Changing a minibinder against Mycolicibacterium carbonic anhydrase

The target is carbonic anhydrase from Mycolicibacterium.

Target sequence: MTDIDDLLHGNATFEASAFDAALTINPTGNVMVIGCVDPRVDPAHIFSLANGQAVVLRNVGGRVTPGLLKSMGMLSRVALANATTRVPGPWNLIVLHHTDCGMTDLAPHTDLLAEYFAIPASELAHKAISDPYASVRVDTTVIQAAIHADDYYVTGMVYDVATGRVEVIVPPTPVAPAPPDSSSP

Starting binder sequence: SGEIERFKRNLLGRFKRLVRRLNKALDSGSPKAEKYKKEVESYYSQLKDAYWYLRYKLKEEYGDKYDKELDELLDEIDNLYDEIIEKANN

Predicted structure:
Amino acid sequence: MTDIDDLLHGNATFEASAFDAALTINPTGNVMVIGCVDPRVDPAHIFSLANGQAVVLRNVGGRVTPGLLKSMGMLSRVALANATTRVPGPWNLIVLHHTDCGMTDLAPHTDLLAEYFAIPASELAHKAISDPYASVRVDTTVIQAAIHADDYYVTGMVYDVATGRVEVIVPPTPVAPAPPDSSSP
Amino acid sequence: SGEIERFKRNLLGRFKRLVRRLNKALDSGSPKAEKYKKEVESYYSQLKDAYWYLRYKLKEEYGDKYDKELDELLDEIDNLYDEIIEKANN
């Protein structure tokens, strides 16, 4: 059982061995990972991420929902405000789904899922709730609809909780370019 | 409306190309027809979910203003799918 003193001890260990005051708000790897809240699927651990390497967003199922996209829009404004310290290079968005996802247990709760995805319940079959290899394709395509930017890539991956391996299902794919500036005089 | 046009160009355009390729494979009796059918089925689900995101976004920003255009777009997507899958199954 973990208590508060265990957490404070862990923090003291981190402070002594891994803390780096030079880290900034900008991820050093120019990478964002969308993953599930499942405790077996922490992106920092399964990708061996260095401190400050990635922005990690986690929700139920690692799904690209309207709510997650709103959070990404807010983060885009934070990145713009900090553009002078941004690491150069392409931006990589990783949609990470996984096997044995708890979303499978939610499959009969269609009204809850329809609200979560903001779609009619009759369309839930297209979300592929119980198939991470299909759902990761669905969600990378939602990214293609939602994000238009230069030098911006989306990749779809599935982590297998039985083996510890990640498979690339949707290879790194550029999103459509930013629309032309409509404010041009 | 610019978002609808981008959806049509980028996502619906790809769906139409997949449908055309399956249609050619069916007409020629190609052994690849089953593979292409599965690709159309998979992308149809992706396209439908992207469509509902588009509809959600436009509803939040503009209310019901684009409902007719969005209904027509949904009908186009579903009619293309239903026609090619019916052909593939018969």

All structures and effects on binding described here are computed by a model, not measured.

Trial 1. Q: What does E60→F, in the binder's second helix, do to the starting design? A: It is predicted to weaken binding greatly. E60 forms a salt bridge with the target's K70, and with phenylalanine in its place the model finds no reliable bound arrangement. An uncharged ring cannot pair with lysine as a carboxylate does, so the lost charge is a likely cause. The starting design remains the best design so far.

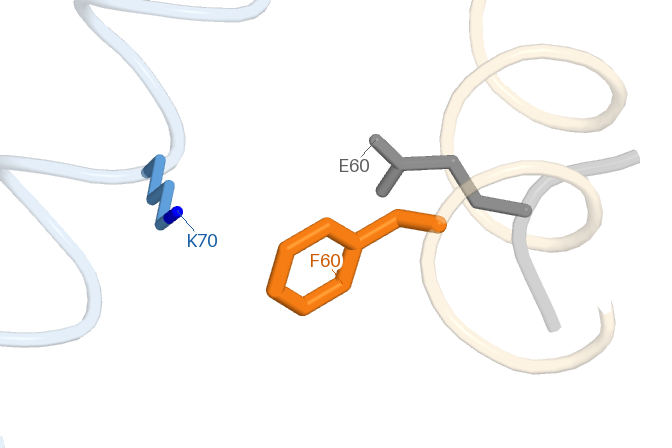
E60→F beside the target's K70, with the old side chain in gray, the new one in orange and target residues in blue. The close-ups each come from a single predicted structure, whose polar contacts are dashed; only those that persist from model to model count as bonds in the text.

Trial 2. Q: How does S45→R, also in the second helix, compare with the starting design? A: It ranks lower. The small S45 lies against the target's H126 and hydrogen-bonds to it, whereas the arginine variant cannot be placed on the target with confidence. Arginine can form hydrogen bonds too, but it may be too long for such a close approach. S45 stays.

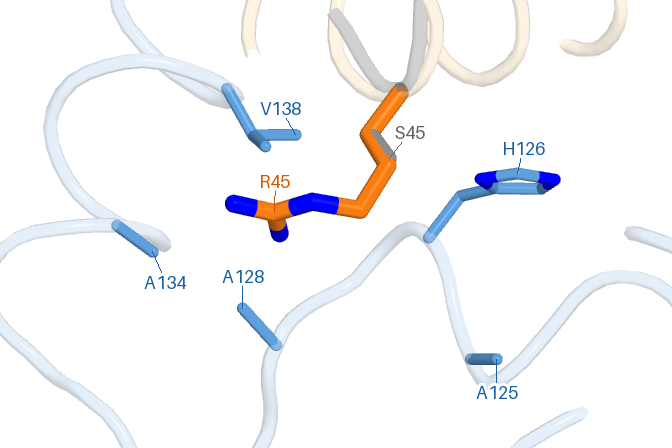
S45→R overlaid on the earlier design's pose, near the target's A125, H126, A128, A134 and V138.

Trial 3. Q: What follows from A50→E, about a turn farther along the same helix? A: The variant is much less likely to bind, by the model. A50 only grazes the target's T141, V142 and A145, and no dependable complex emerges with glutamate. The change probably pushes a larger, charged group toward a mostly nonpolar surface with nothing to balance it. Alanine is retained.

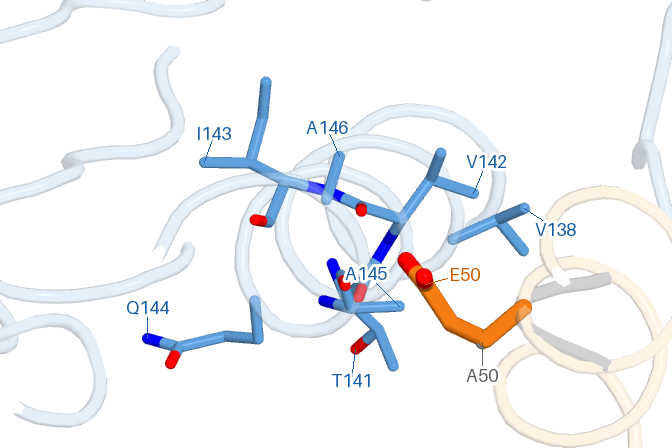
A50→E superimposed on the earlier design's pose, with target residues including T141, V142 and A145.

Trial 4. Q: How does the binder fare with Y53→L in its second helix? A: The change is expected to reduce affinity sharply. Y53 rests on the target's L69, V142 and A146, a nonpolar patch formed by helical residues. Leucine is hydrophobic too, yet it leaves the binding mode uncertain. It may lack the reach and broad face that let tyrosine span the patch. The change is dropped.

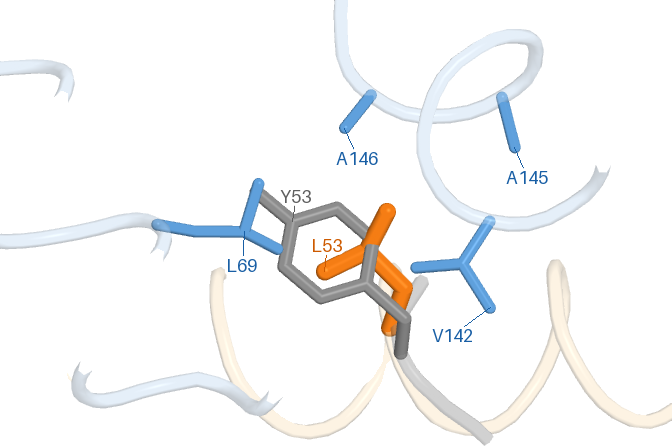
Y53→L with the target's L69, V142, A145 and A146.

Trial 5. Q: What is the effect of Y56→F, which removes a hydroxyl from the second helix? A: The design ranks far lower. Y56 contacts the target's P66, K70 and A118 and hydrogen-bonds to K70, while the phenylalanine variant has no convincing docked structure. A wholly nonpolar ring may be a poor neighbor for the charged lysine. The starting design is still the best design so far.

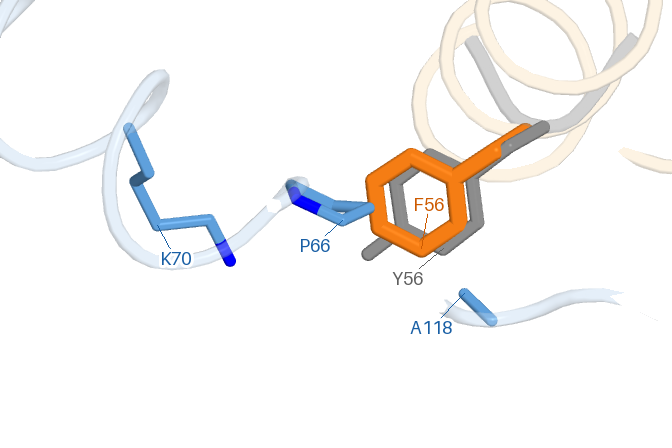
Y56→F among the target's P66, K70 and A118.

Trial 6. Q: What happens with Y56→H at the same position? A: This change is predicted to strengthen binding. Histidine keeps tyrosine's packing against the target's P66 and A118 but gives up all contact with K70, so that hydrogen bond is evidently dispensable. Taken with the phenylalanine result, this suggests that the site suits a ring with some polarity, though the contacts do not show why histidine beats tyrosine. Y56→H is carried forward into the best design so far.

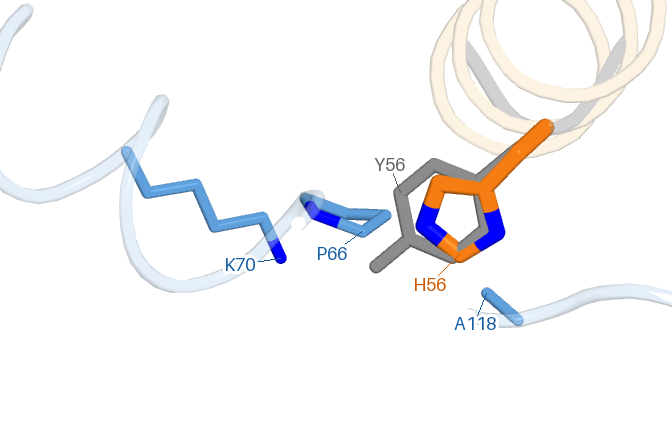
Y56→H among the target's P66, K70 and A118.

Trial 7. Q: How does W52→Y, in the second helix, compare with the best design so far? A: It ranks about the same. Tyrosine lies against the same target residues as tryptophan: I119 and P120 in a loop, and E123 in a helix. A single aromatic ring seems enough to cover this surface. With no clear gain, W52 stays.

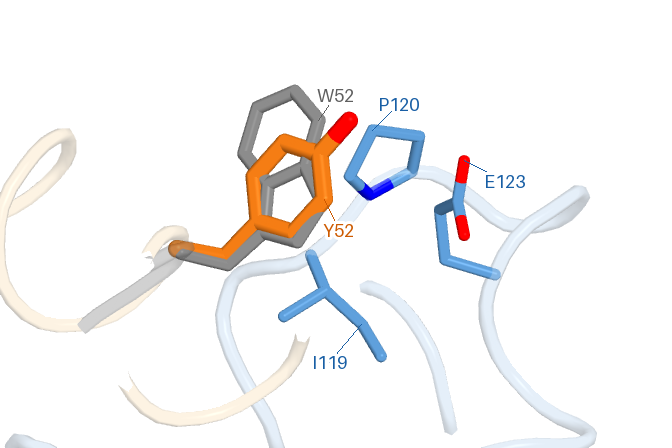
W52→Y against the target's I119, P120 and E123.

Trial 8. Q: What does K48→L do, one turn earlier in that helix? A: The variant is expected to be a much weaker binder. K48 makes a salt bridge with the target's E123 and leans on H126. With leucine, the model cannot settle on a bound position. Leucine offers a hydrocarbon surface but no charge, which suggests that the pairing with E123 matters. Lysine is kept.

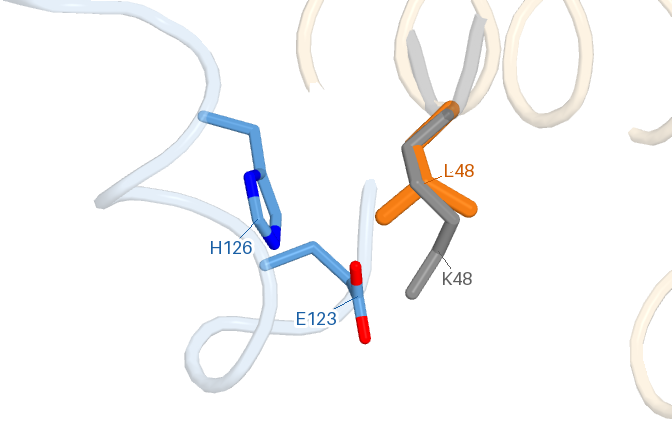
K48→L near the target's E123 and H126.

Trial 9. Q: Where does H56→T leave the design? A: It ranks far lower than the best design so far. H56 sits against the target's P66 and A118, and the threonine variant yields no trustworthy complex. Threonine is polar but short and branched, so it probably cannot cover those residues as a ring does. Polarity alone appears insufficient here, and H56 remains.

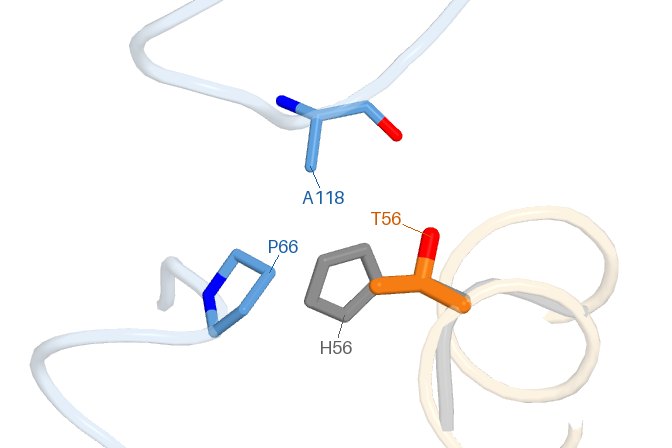
H56→T placed on the earlier design's pose, beside the target's P66 and A118.

Trial 10. Q: What comes of D49→H, in the binder's second helix? A: Binding is predicted to weaken greatly. D49 nestles against the target's H126, K127 and V138 and forms a salt bridge with K127. Once histidine replaces it, the binder's placement becomes unreliable. The change both removes a charge and adds bulk, and the ring may be too large for this enclosed spot. It is not adopted.

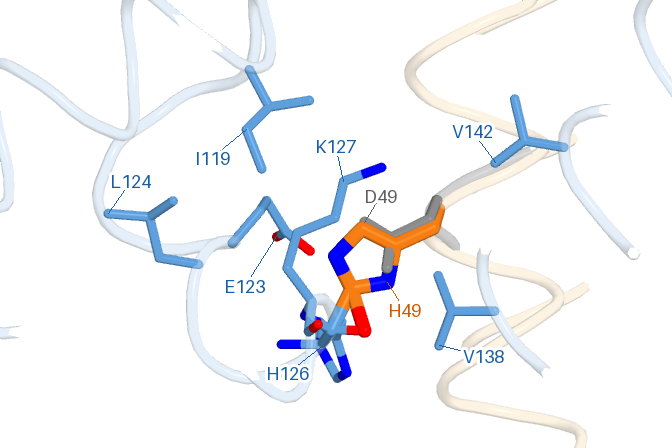
D49→H surrounded by target residues including H126, K127 and V138.

Trial 11. Q: How does the design respond to S45→H? A: By the model, it becomes much less likely to bind. Serine packs and hydrogen-bonds against the target's H126, but histidine gives no well-defined complex. As with arginine, a larger side chain able to hydrogen-bond fails to stand in for serine, which points to limited room. S45 is kept.

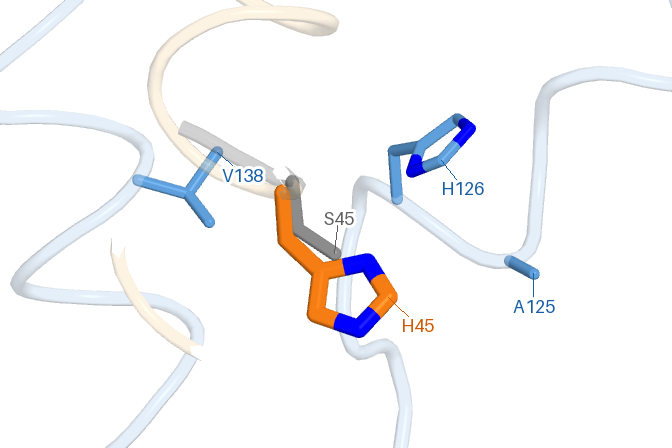
S45→H next to the target's A125, H126 and V138.

Trial 12. Q: What is the result of L11→M, in the binder's first helix? A: A large reduction in affinity is expected. L11 touches the target's A145, and the model is unsure where the methionine variant sits. That small contact does not explain so large an effect from a conservative change. Leucine's branched shape might also help hold the binder's helices together, but this is conjecture. L11 stays.

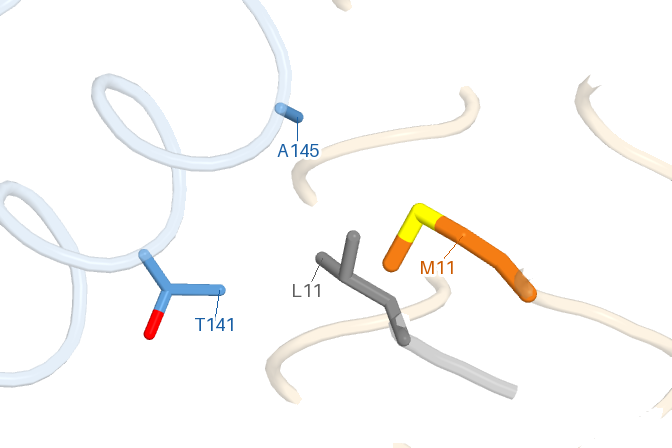
L11→M near the target's T141 and A145.

Trial 13. Q: How does the charge reversal K48→E turn out? A: The variant ranks far lower. Lysine's salt bridge to the target's E123 and its contact with H126 give way to a design with no credible bound structure. Glutamate would be expected to repel E123. Since both a neutral and an acidic replacement fare badly, the positive charge is probably what this position needs. The change is discarded.

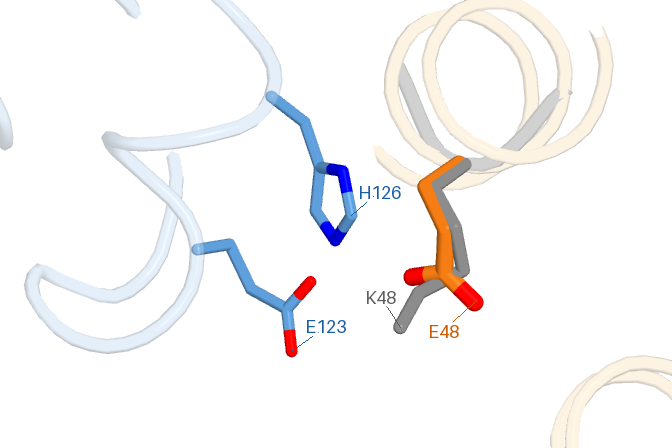
K48→E overlaid on the earlier design's pose, near the target's E123 and H126.

Trial 14. Q: What does E3→D, near the start of the first helix, do? A: It is expected to enhance affinity. Neither glutamate nor aspartate makes a lasting contact with the target, so the contacts do not explain the gain. The change keeps the charge and shortens the side chain by one carbon, and any effect is presumably indirect. E3→D joins Y56→H in the best design so far.

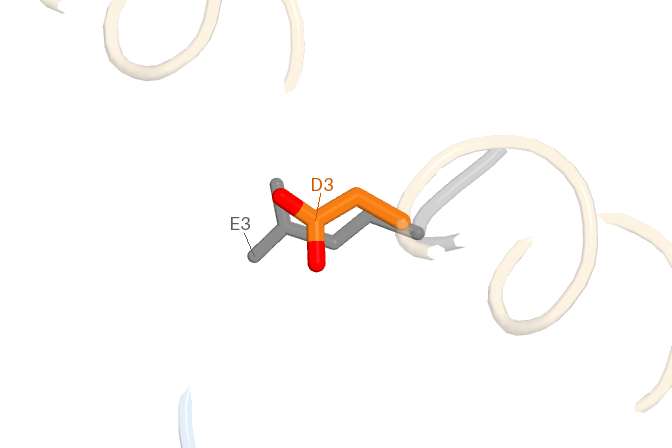
E3→D on the binder, with no target residue close enough to be drawn.

Trial 15. Q: What is the effect of D49→A, back in the second helix? A: The variant is expected to be a much stronger binder. Alanine still touches the target's K127 but loses aspartate's salt bridge to it, along with the contacts to H126 and V138. Nearby, the binder's W52 gains a hydrogen bond to the target's E123, and the binder's Y53 gains contact with P66 while losing one with A145.

A small side chain may let the helix seat better. Burying a carboxylate is also costly, and the salt bridge may not have repaid that cost. D49→A is carried forward.

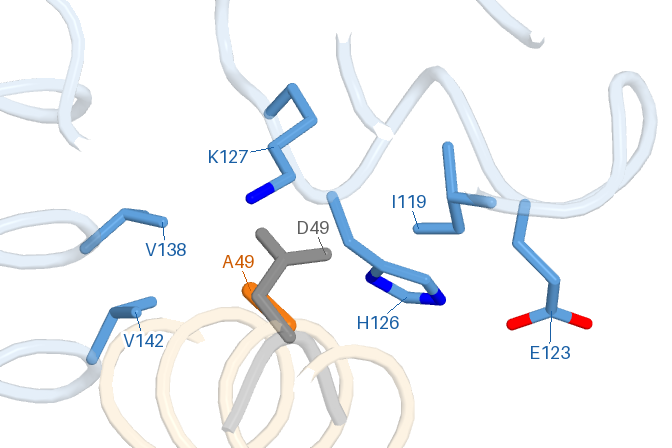
D49→A with the target's I119, E123, H126, K127, V138 and V142.

Trial 16. Q: How does A49→W compare with the new best design so far? A: It ranks far lower. Alanine makes only a modest contact with the target's K127, and tryptophan leaves the model without a confident fit. Being uncharged is evidently not enough. Histidine and tryptophan both fare badly where alanine does well, so crowding is the likeliest explanation. A49 remains.

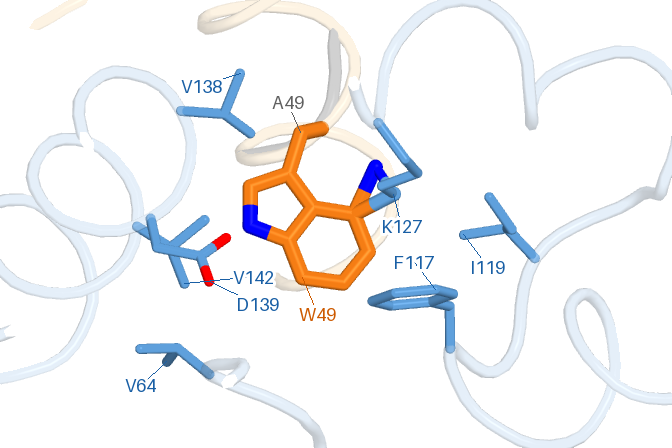
A49→W amid target residues including F117, I119, K127, V138 and V142.

Trial 17. Q: What happens with S45→D? A: Predicted binding is essentially unchanged. Aspartate preserves serine's hydrogen bond and packing with the target's H126, and the binder's L11 picks up a contact with the target's Q144 to no clear benefit. Set beside arginine and histidine, this suggests that the position accepts short polar side chains. Serine is kept.

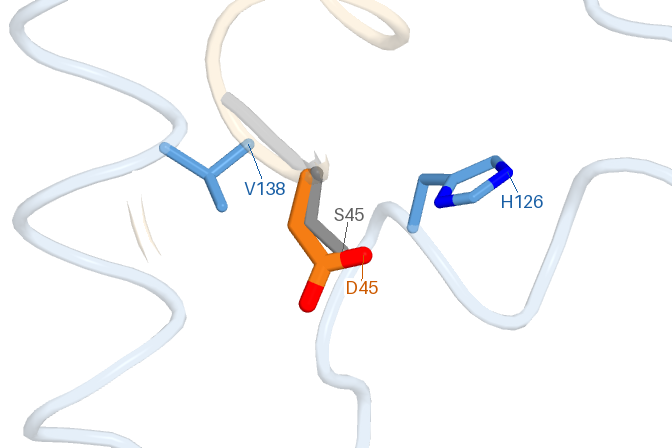
S45→D beside the target's H126 and V138.

Trial 18. Q: What does E61→L, farther along the second helix, do? A: The design ranks about level with the best design so far. Neither side chain engages the target consistently, which may be why losing the charge matters little. The binder's Y53 loses its contact with the target's P66, suggesting that this contact is not decisive by itself. The change is not carried forward.

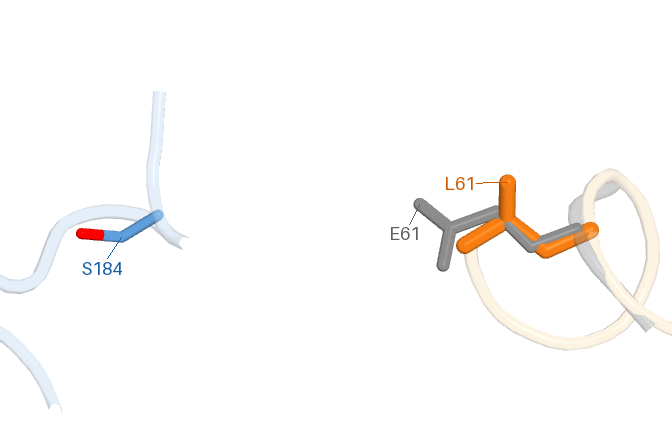
E61→L with the target's S184.

The best design overall combines E3→D, D49→A and Y56→H. It ranks far higher than the starting design, and its interface is predicted with confidence.

Final binder sequence: SGDIERFKRNLLGRFKRLVRRLNKALDSGSPKAEKYKKEVESYYSQLKAAYWYLRHKLKEEYGDKYDKELDELLDEIDNLYDEIIEKANN

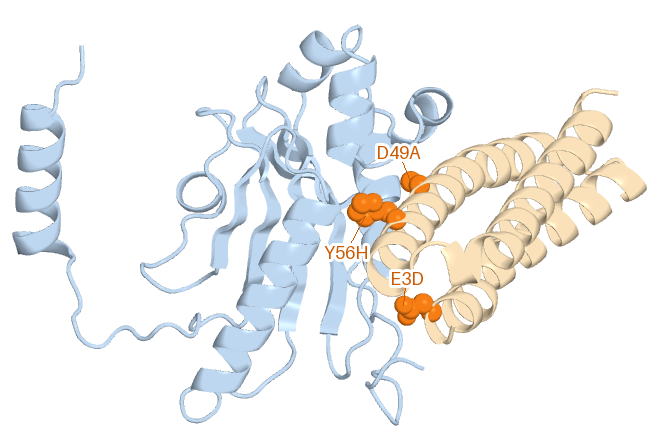
The whole final complex, with the target in pale blue, the binder in pale orange and the side chains that differ from the start as orange spheres.

The predictions favor a binder whose second helix carries most of the interface, with rings at three positions. Binder position 52 takes tryptophan or tyrosine against the target's I119, P120 and E123. Position 53 favors tyrosine over leucine on the nonpolar patch around L69, V142 and A146. Position 56 favors a polar ring against P66 and A118, with histidine ahead of tyrosine and both phenylalanine and threonine faring poorly.

Two charge pairs flank these rings and appear worth preserving: binder K48 with target E123, and binder E60 with target K70. Not every salt bridge is favored, however, since alanine at binder position 49 does much better than an aspartate paired with the target's K127.

Where the helix approaches the target closely, the model prefers small side chains: serine or aspartate at 45, facing H126, and alanine at 49 and 50. It disfavors bulk at 45 and 49, glutamate at 50, and a neutral or acidic replacement for K48.

In the first helix, leucine is preferred to methionine at 11, and aspartate to glutamate at 3, for reasons the contacts leave unclear. The binder's R6, Y44 and Q46 also meet the target, at H148, H126 and the R137, V138 and T141 patch respectively, but their side-chain preferences remain untested.